# Fitting an antibody to an ArsR family regulator

The binder covers a patch of helices and loops where nonpolar side chains lie between exposed arginines. This surface belongs to an ArsR family transcriptional regulator from Lentisphaeria, and the sequence may represent a single domain.

Target: MLEKIIGSQSRAEIFRKLFTKDAPTFYLRKLAREAGFSAPVIHRELRNLLDLGLVHQNTDGNRINFSANRKHPLFPVICKLVEKTVHLEQ

Starting antibody Fv: VH: QVQLVQSGAEVKKPGSSVKVSCKASGYTFKEYYIEWVRQAPGQGLEWMGIIGLDDGVADYNQRFKGRVTITADESTSTAYMELSSLRSEDTAVYYCAREDKVDESALDLWGQGTLVTVSS VL: DIVMTQTPLSLSVTPGQPASISCRSSQSLVFSLGISLVHWYLQKPGQSPQLLIYEASNRASGVPDRFSGSGSGTDFTLKISRVEAEDVGVYYCMQSLKAIYTFGQGTKLEIK

Co-folded model of the target and the binder:
């Protein structure tokens, strides 16, 4: 459902992982594994979301981490969309 | 010009290791992924793994079960693939290729290939 | 792993005639906005593979316009409008959407 609304499987999975109440942090390779896509695909999508201001990146030692931008006006809207579409598919 | 140049052909004994190099020139090495693909004689292409230079992290085809190690050295613009515990079925041409980090372009530039022959 | 299935595995074409190669994936290869992450390569005899078509339908730089790609989702086609002697070789499709990139079996194109 979510991927059909958004038109992107990779973006839908990133939304499912990042746009939750907890706003968790992922490094690229972990996010790629959990989303089920190649690292280059997830990286390309994350860059698009960074350009939109929906995602932040941060450096932690030798790793770059990604998280949803909780201050973005669309953050609660996207979280709600994710919640509603997850319930519909269960 | 813009090219990937690989190390020369190798003849190896079963049980040994081989390390193939792939030197990039004519472009910004850091802006691309480097990937390794092999081709056994008369066979198709088999993807082995990928490395990104921004974090130095590699992903591997699980068929190789930890026998493959992919590394890169940004200072020399060179990527490496090491295959250990060689068997006769590892006889193949080994290619490096690049993928653009920005556009998810396919493997738009390939090395010339390195023949690795494993024989007793 | 995503399985990429090419048909035919071999074809023999009279020069000047069209050729068509099919590639089918076991899963959808849609990335976003109708972009499918399937690519086509030609390996000429004794050479490295070279990119022909990326993201289903875009010709790589320097590739003649007699080559075209089409399809979306799971079904993809490479067409050569008029086969020339230099087009001889093995054609491969590849997916780059999911981890463990996978290639089709290859399609050997020969001149009749």
């Amino acid at each position: 459902m979510l991927e059909k609304i958004i038109g992107s499987q990779s973006r839908a999975e990133i939304f499912r992982k990042l746009f939750t109440k907890d706003a968790p942090t992922f490094y690229l390779r972990k996010l790629a594994r959990e989303a089920g896509f190649s690292a280059p695909v997830i990286h390309r999508e994350l860059r698009n979301l960074l350009d939109l201001g929906l995602v932040h990146q941060n450096t932690d030692g030798n790793r770059i981490n990604f998280s949803a931008n909780r201050k973005h006006p669309l953050f609660p809207v996207i979280c709600k969309l994710v919640e509603k579409t997850v319930h519909l598919e269960q | 010009q813009v090219q990937l140049v690989q190390s020369g052909a190798e003849v190896k004994k079963p049980g040994s290791s081989v390390k193939v190099s792939c030197k990039a020139s004519g472009y910004t090495f850091k802006e691309y992924y480097i990937e390794w693909v092999r081709q056994a004689p008369g066979q198709g292409l088999e993807w082995m793994g990928i490395i990104g230079l921004d974090d130095g992290v590699a992903d591997y085809n699980q068929r190789f079960k930890g026998r493959v190690t992919i590394t890169a050295d940004e200072s020399t613009s060179t990527a490496y693939m090491e295959l250990s515990s060689l068997r006769s079925e590892d006889t193949a041409v080994y290619y490096c290729a690049r993928e653009d980090k920005v556009d998810e372009s396919a493997l738009d530039l390939w090395g010339q290939g390195t023949l690795v022959t494993v024989s007793s | 792993d995503i399985v990429m299935t090419q048909t035919p595995l071999s074809l023999s074409v009279t020069p000047g005639q069209p050729a068509s190669i099919s590639c089918r994936s076991s899963q959808s290869l849609v990335f976003s906005l109708g972009i499918s992450l399937v690519h086509w390569y030609l390996q000429k005899p004794g050479q490295s593979p070279q990119l022909l078509i990326y993201e289903a339908s875009n010709r790589a730089s320097g590739v003649p316009d007699r080559f075209s790609g089409s399809g979306s989702g799971t079904d993809f086609t490479l067409k050569i409008s008029r086969v020339e002697a230099e087009d001889v070789g093995v054609y491969y499709c590849m997916q780059s959407l999911k981890a463990i990139y996978t290639f089709g079996q290859g399609t050997k194109l020969e001149i009749k």

All structures and binding outcomes here are computer predictions, not measurements. Numbering is sequential along each chain. Binder residues are marked VH or VL, and unmarked residues belong to the target.

Initially, CDR-H2 meets R29, CDR-H3 reaches P40 and R44, and CDR-L3 follows F37 and S38. CDR-L1 and CDR-L2 also contact R44. Each round starts from the best design so far and is judged against it.

## CDR-H3 and the neighbouring loops

What happens with VH K101→I and VL L33→D? Computed binding goes down sharply, and both changes are dropped. The original side chains only graze R47 and G7, respectively. The variant has no reliable modelled placement, so contacts cannot explain the loss.

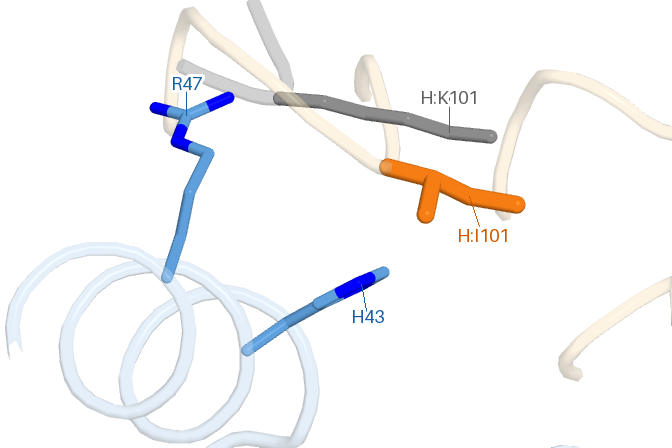
VH K101→I near H43 and R47, with the old side chain gray, the new one orange and target residues blue. Throughout, dashed lines are the polar contacts of just the one model drawn; the description keeps to bonds found in a majority of the models.

What if VH K101→I comes with VH E104→T and VL K98→R? This combination outperforms the start in silico, and all three changes are kept. VH I101 rests against P40 and H43, while VH T104 largely gives up the packing on R44. VL R98 keeps the F37 contact and adds hydrogen bonds to Q9 and the G36 backbone. Elsewhere, VH D55 gains a salt bridge to R29, and VH S105 a hydrogen bond to R44.

No change can take sole credit, but the isoleucine is tolerated here, which makes VL L33→D the likelier problem in the previous round.

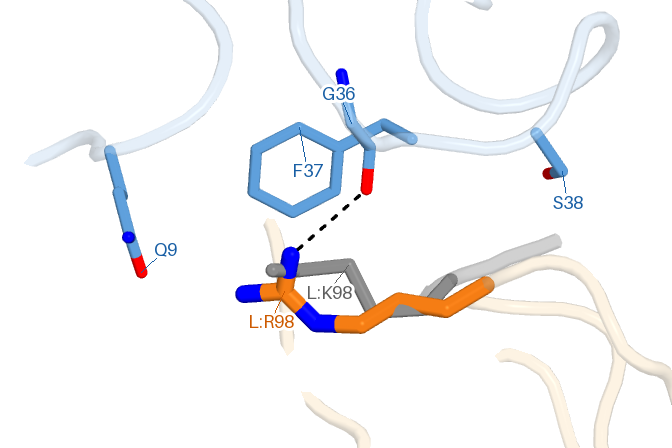
VL K98→R beside Q9, G36, F37 and S38.

How do VH V57→A and VL R98→Q fare? They are predicted to be deleterious and are set aside. VH A57 retains a backbone hydrogen bond to R29 but not to R33. VL Q98 only brushes G36 and S38, losing the arginine's hydrogen bonds and F37 packing. Glutamine may be too short to span this site.

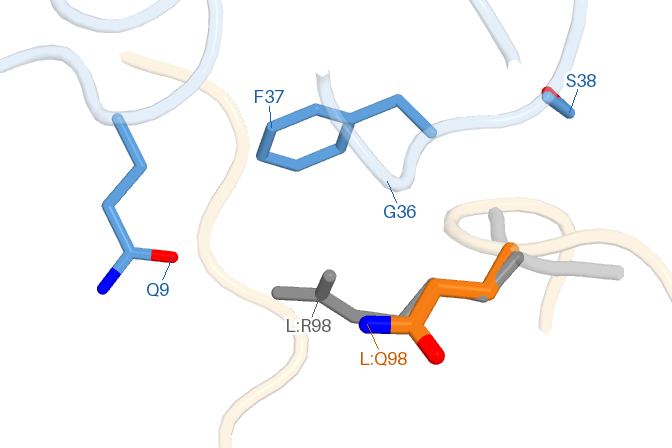
VL R98→Q beside Q9, G36, F37 and S38.

What follows from VH V102→T, VH S105→T and VH L107→F? Computed binding goes down, so none is kept. VH T102 lies against R47 without the valine's H43 packing or backbone bond to R47. VH T105 still has a hydroxyl but loses the bond to R44, and VH I101 slips off P40, suggesting a shifted loop. VH position 107 makes no lasting contact either way.

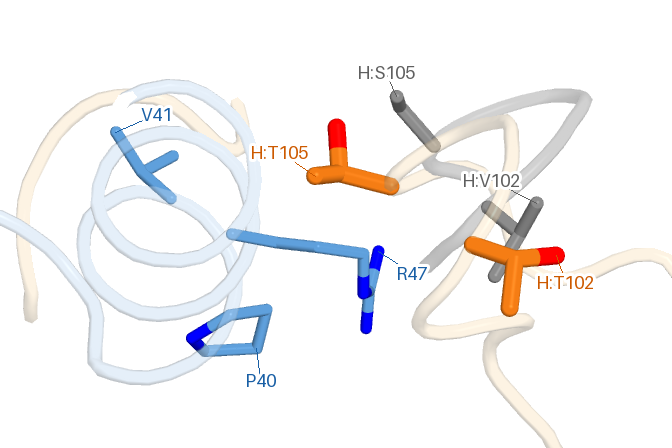
VH V102→T and VH S105→T near P40, V41 and R47, with the old binder overlaid on the new pose.

## Around S38 and V41, and out to N62

Where do VL S32→Y and VL S96→K lead? The variant underperforms badly in silico and is discarded. Previously, VL S32 skimmed E45 and VL S96 made a backbone hydrogen bond to S38. Crowding or added positive charge might interfere, but there is no dependable structure to show it.

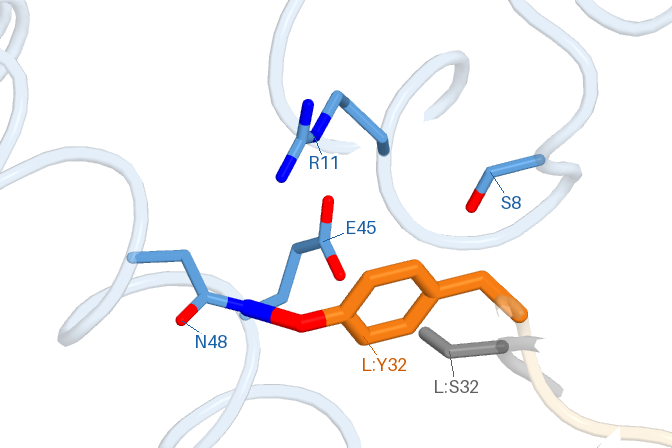
VL S32→Y near S8, R11, E45 and N48.

What is the effect of VL E55→N with VL L97→P? It is predicted to be strongly deleterious, and neither change stays. No trustworthy pose emerges, though the old contacts suggest reasons. Neutral asparagine cannot replace the salt bridge from VL E55 to R44. Proline lacks an amide hydrogen and constrains the main chain just where VL L97 bonded to the S38 backbone.

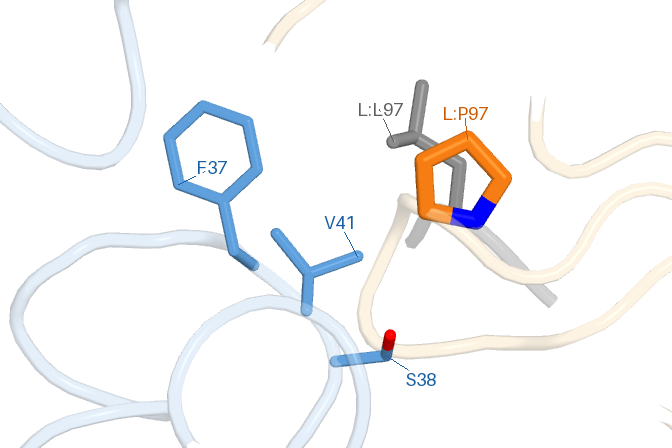
VL L97→P beside F37, S38 and V41.

How about VL F31→L with VL L97→I? Computed binding goes up, and both are carried forward. VL L31 touches V41 but gives up the phenylalanine's contacts with R44 and E45. VL I97 preserves the S38 hydrogen bonds and F37 packing while adding V41. VL L33 also reaches N48, and VL L37 reaches P40. Together, the aliphatic replacements may fit more snugly around V41.

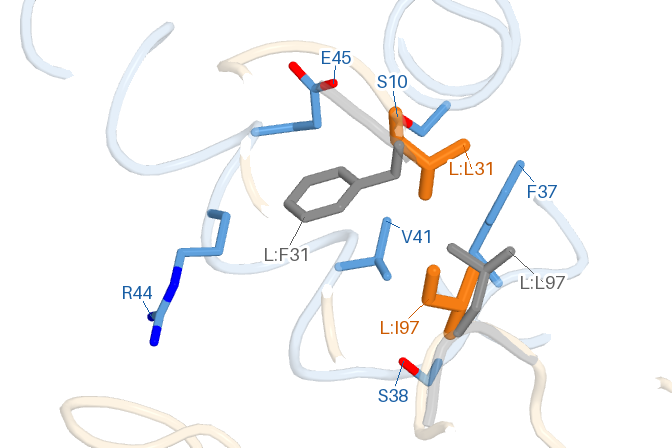
VL F31→L and VL L97→I among S10, F37, S38, V41, R44 and E45.

What do VH K30→T and VL A99→L do? The pair is predicted to be beneficial and joins the best design so far. VH T30 settles against N62, which the lysine scarcely reached, and VH V102 gains packing on H43. VL position 99 has no persistent contact before or after. The threonine offers the more visible explanation, though the leucine could act indirectly.

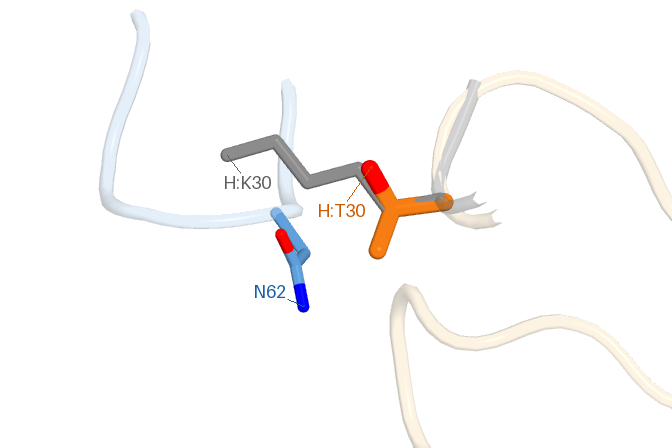
VH K30→T beside N62.

How does the design respond to VL S96→Q and VL Y101→W? Computed binding falls steeply, and the pair is rejected. Both positions keep their S38 contacts, but VL L31 and VL I97 leave V41, and VL I97 loses a backbone bond to S38. The new side chains may displace their neighbours.

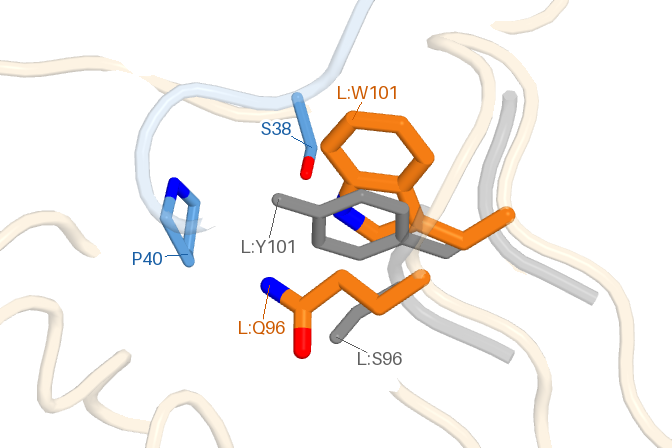
VL S96→Q and VL Y101→W near S38 and P40.

What comes of VH A58→Q with VL I97→T? This design underperforms by a wide margin in silico and is not retained. VH Q58 gains a backbone bond to R33, and VL T97 keeps the isoleucine's contacts, although it offers less nonpolar surface. Meanwhile, VH T30 loses its packing on N62, as does VH D54 on Y27 and R29. Either the polarity or these more distant losses could be responsible.

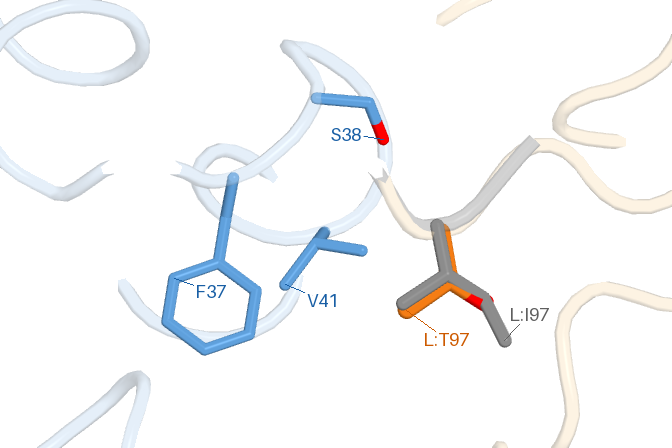
VL I97→T beside F37, S38 and V41.

## The arginines R29, R33 and R44

What happens when VH D55→Y accompanies VH S105→N? The changes are predicted to be highly deleterious, so both are dropped. VH D55 formed salt bridges with R29 and R33 and a hydrogen bond to Y27, whereas tyrosine simply lies against R29, R33 and the target's K30. VH D54 also loses its R29 salt bridge, and VH N105 lacks the serine's bond to R44. Packing seems a poor substitute for charge pairing on this basic patch.

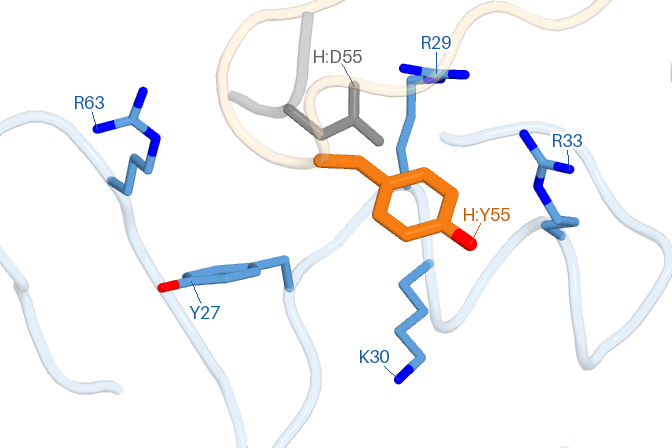
VH D55→Y among target residues Y27, R29, K30, R33 and R63.

How do VL I35→D, VL E55→Q and VL Y101→F work out? Computed binding goes down, and the best design so far stands. VL D35 adds a salt bridge to its R44 contact, while VL Q55 exchanges one for a hydrogen bond. VL F101 still rests on S38, but VL R98 loses its bond to Q9. Relocating the negative charge may not be an even trade, though the loss cannot be assigned to one change.

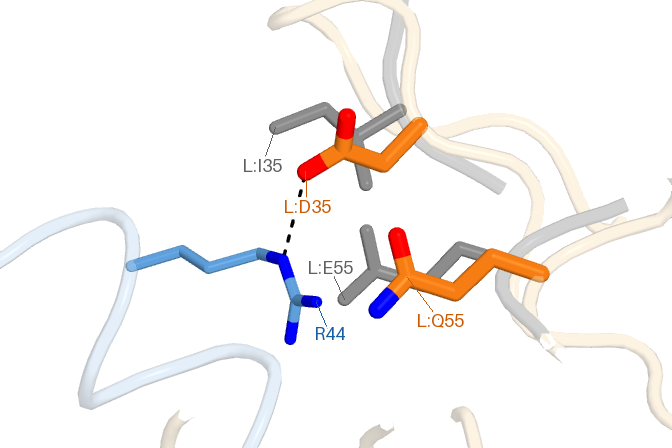
VL I35→D and VL E55→Q around R44.

## CDR-L3 and the heavy-chain loops

What results from VL V30→N and VL S96→M? The pair is predicted to be roughly neutral and is not adopted. VL position 30 makes no stable contact in either form. VL M96 preserves the backbone bond to S38, although VL I35 loses its R44 packing. Since methionine is tolerated, size alone at VL position 96 is unlikely to explain the lysine and glutamine rounds.

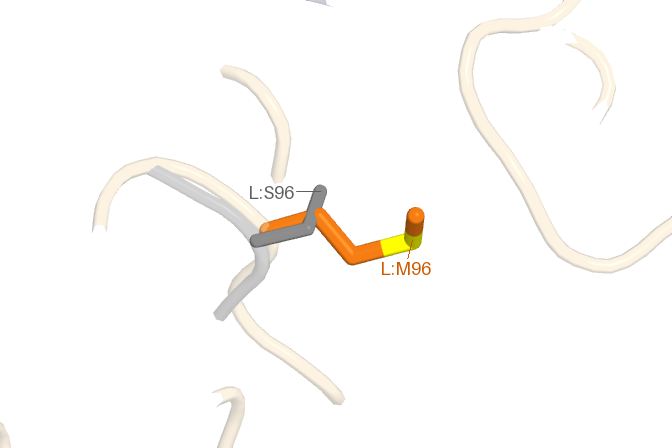
VL S96→M, with no target residue near enough to be drawn.

What about VH G52→N, VH I101→L and VL I97→Y together? They underperform severely in silico, and none survives. VH N52 makes fuller contact with R29, VH L101 trades H43 for A39 and a backbone bond to R44, and VL Y97 keeps the existing contacts. However, VH D54 loses its R29 salt bridge and VH T30 leaves N62. Replacing the flexible glycine may reshape CDR-H2.

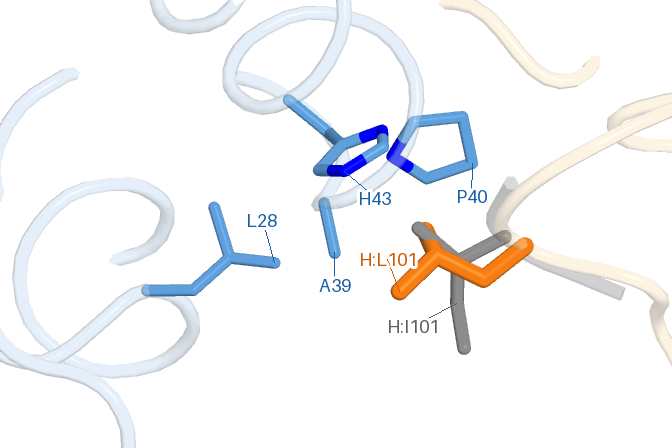
VH I101→L near L28, A39, P40 and H43.

Where do VH D54→I and VL R98→K take the design? Computed binding drops a long way, so neither is kept. VH I54 only grazes N62, giving up the aspartate's R29 salt bridge, Y27 packing and backbone bond to R63. VH D55 also lets go of Y27. VL K98 retains F37 but not the bonds to Q9 and G36, suggesting that these depend on arginine's branched tip as well as its charge.

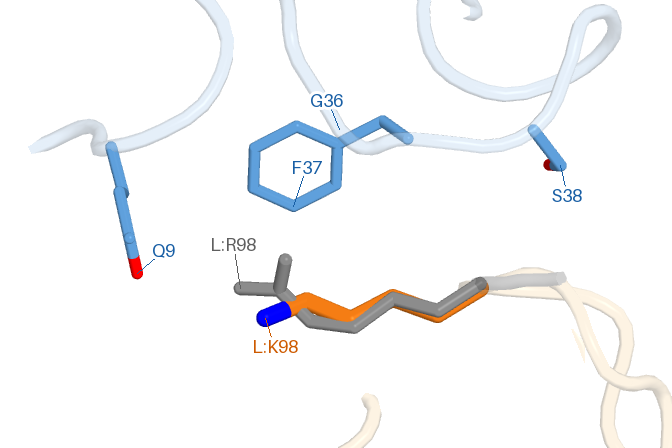
VL R98→K beside Q9, G36, F37 and S38.

What is the outcome of VH D103→E, VH S105→W and VL R98→F? The set is predicted to be strongly deleterious and is discarded. VH E103 loses the backbone bond to R44. VH W105 spreads across A39, P40 and H43 but also forfeits a bond to R44. VL F98 keeps only the F37 packing, and VH D54 loses its R29 salt bridge. The added aromatic surface apparently cannot make up for the missing polar contacts.

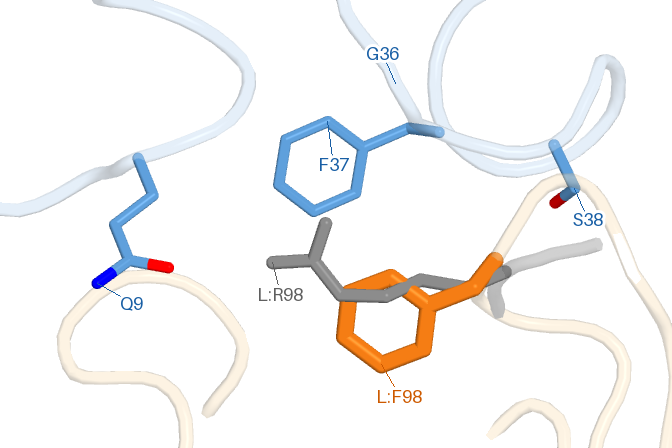
VL R98→F beside Q9, G36, F37 and S38.

## The whole interface

The best design overall comes from the eighth round. It carries VH K30→T, VH K101→I, VH E104→T, VL F31→L, VL L97→I, VL K98→R and VL A99→L. It far outperforms the start in silico, and its interface is modelled with moderate confidence.

Final design: VH: QVQLVQSGAEVKKPGSSVKVSCKASGYTFTEYYIEWVRQAPGQGLEWMGIIGLDDGVADYNQRFKGRVTITADESTSTAYMELSSLRSEDTAVYYCAREDIVDTSALDLWGQGTLVTVSS VL: DIVMTQTPLSLSVTPGQPASISCRSSQSLVLSLGISLVHWYLQKPGQSPQLLIYEASNRASGVPDRFSGSGSGTDFTLKISRVEAEDVGVYYCMQSIRLIYTFGQGTKLEIK

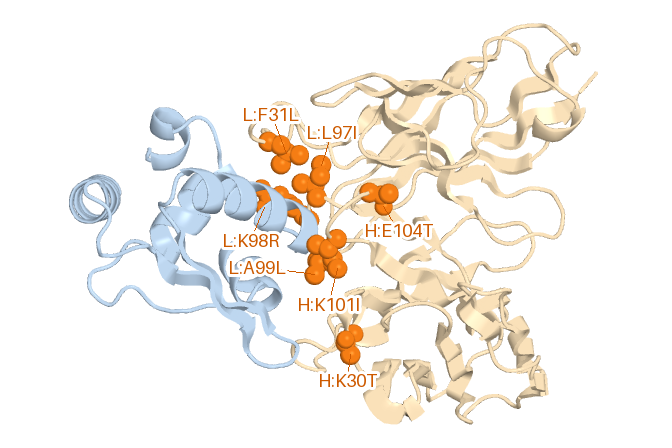
The final complex, with the target pale blue, the binder pale orange and side chains that differ from the start as orange spheres.

Every round combined changes, so preferences at single positions remain inferences. At the centre, the predictions favor aliphatic side chains: VH I101 against P40 and H43, and VL L31 and VL I97 around V41, with the CDR-L3 backbone bonded to S38.

Around that centre, they favor acids facing the arginines, with VH D54 and VH D55 at the R29 and R33 patch and VL E55 at R44. They also favor a small hydrogen-bonding serine at VH position 105 for R44, arginine at VL position 98 for Q9 and G36, and possibly threonine at VH position 30 for N62.

The predictions argue against neutralizing those acids, placing proline at VL position 97 or aspartate at VL position 33, and trading hydrogen bonds for aromatic bulk. A change that keeps its own contacts still deserves caution if it pulls CDR-H2 away from Y27 and R29, or the light chain away from V41.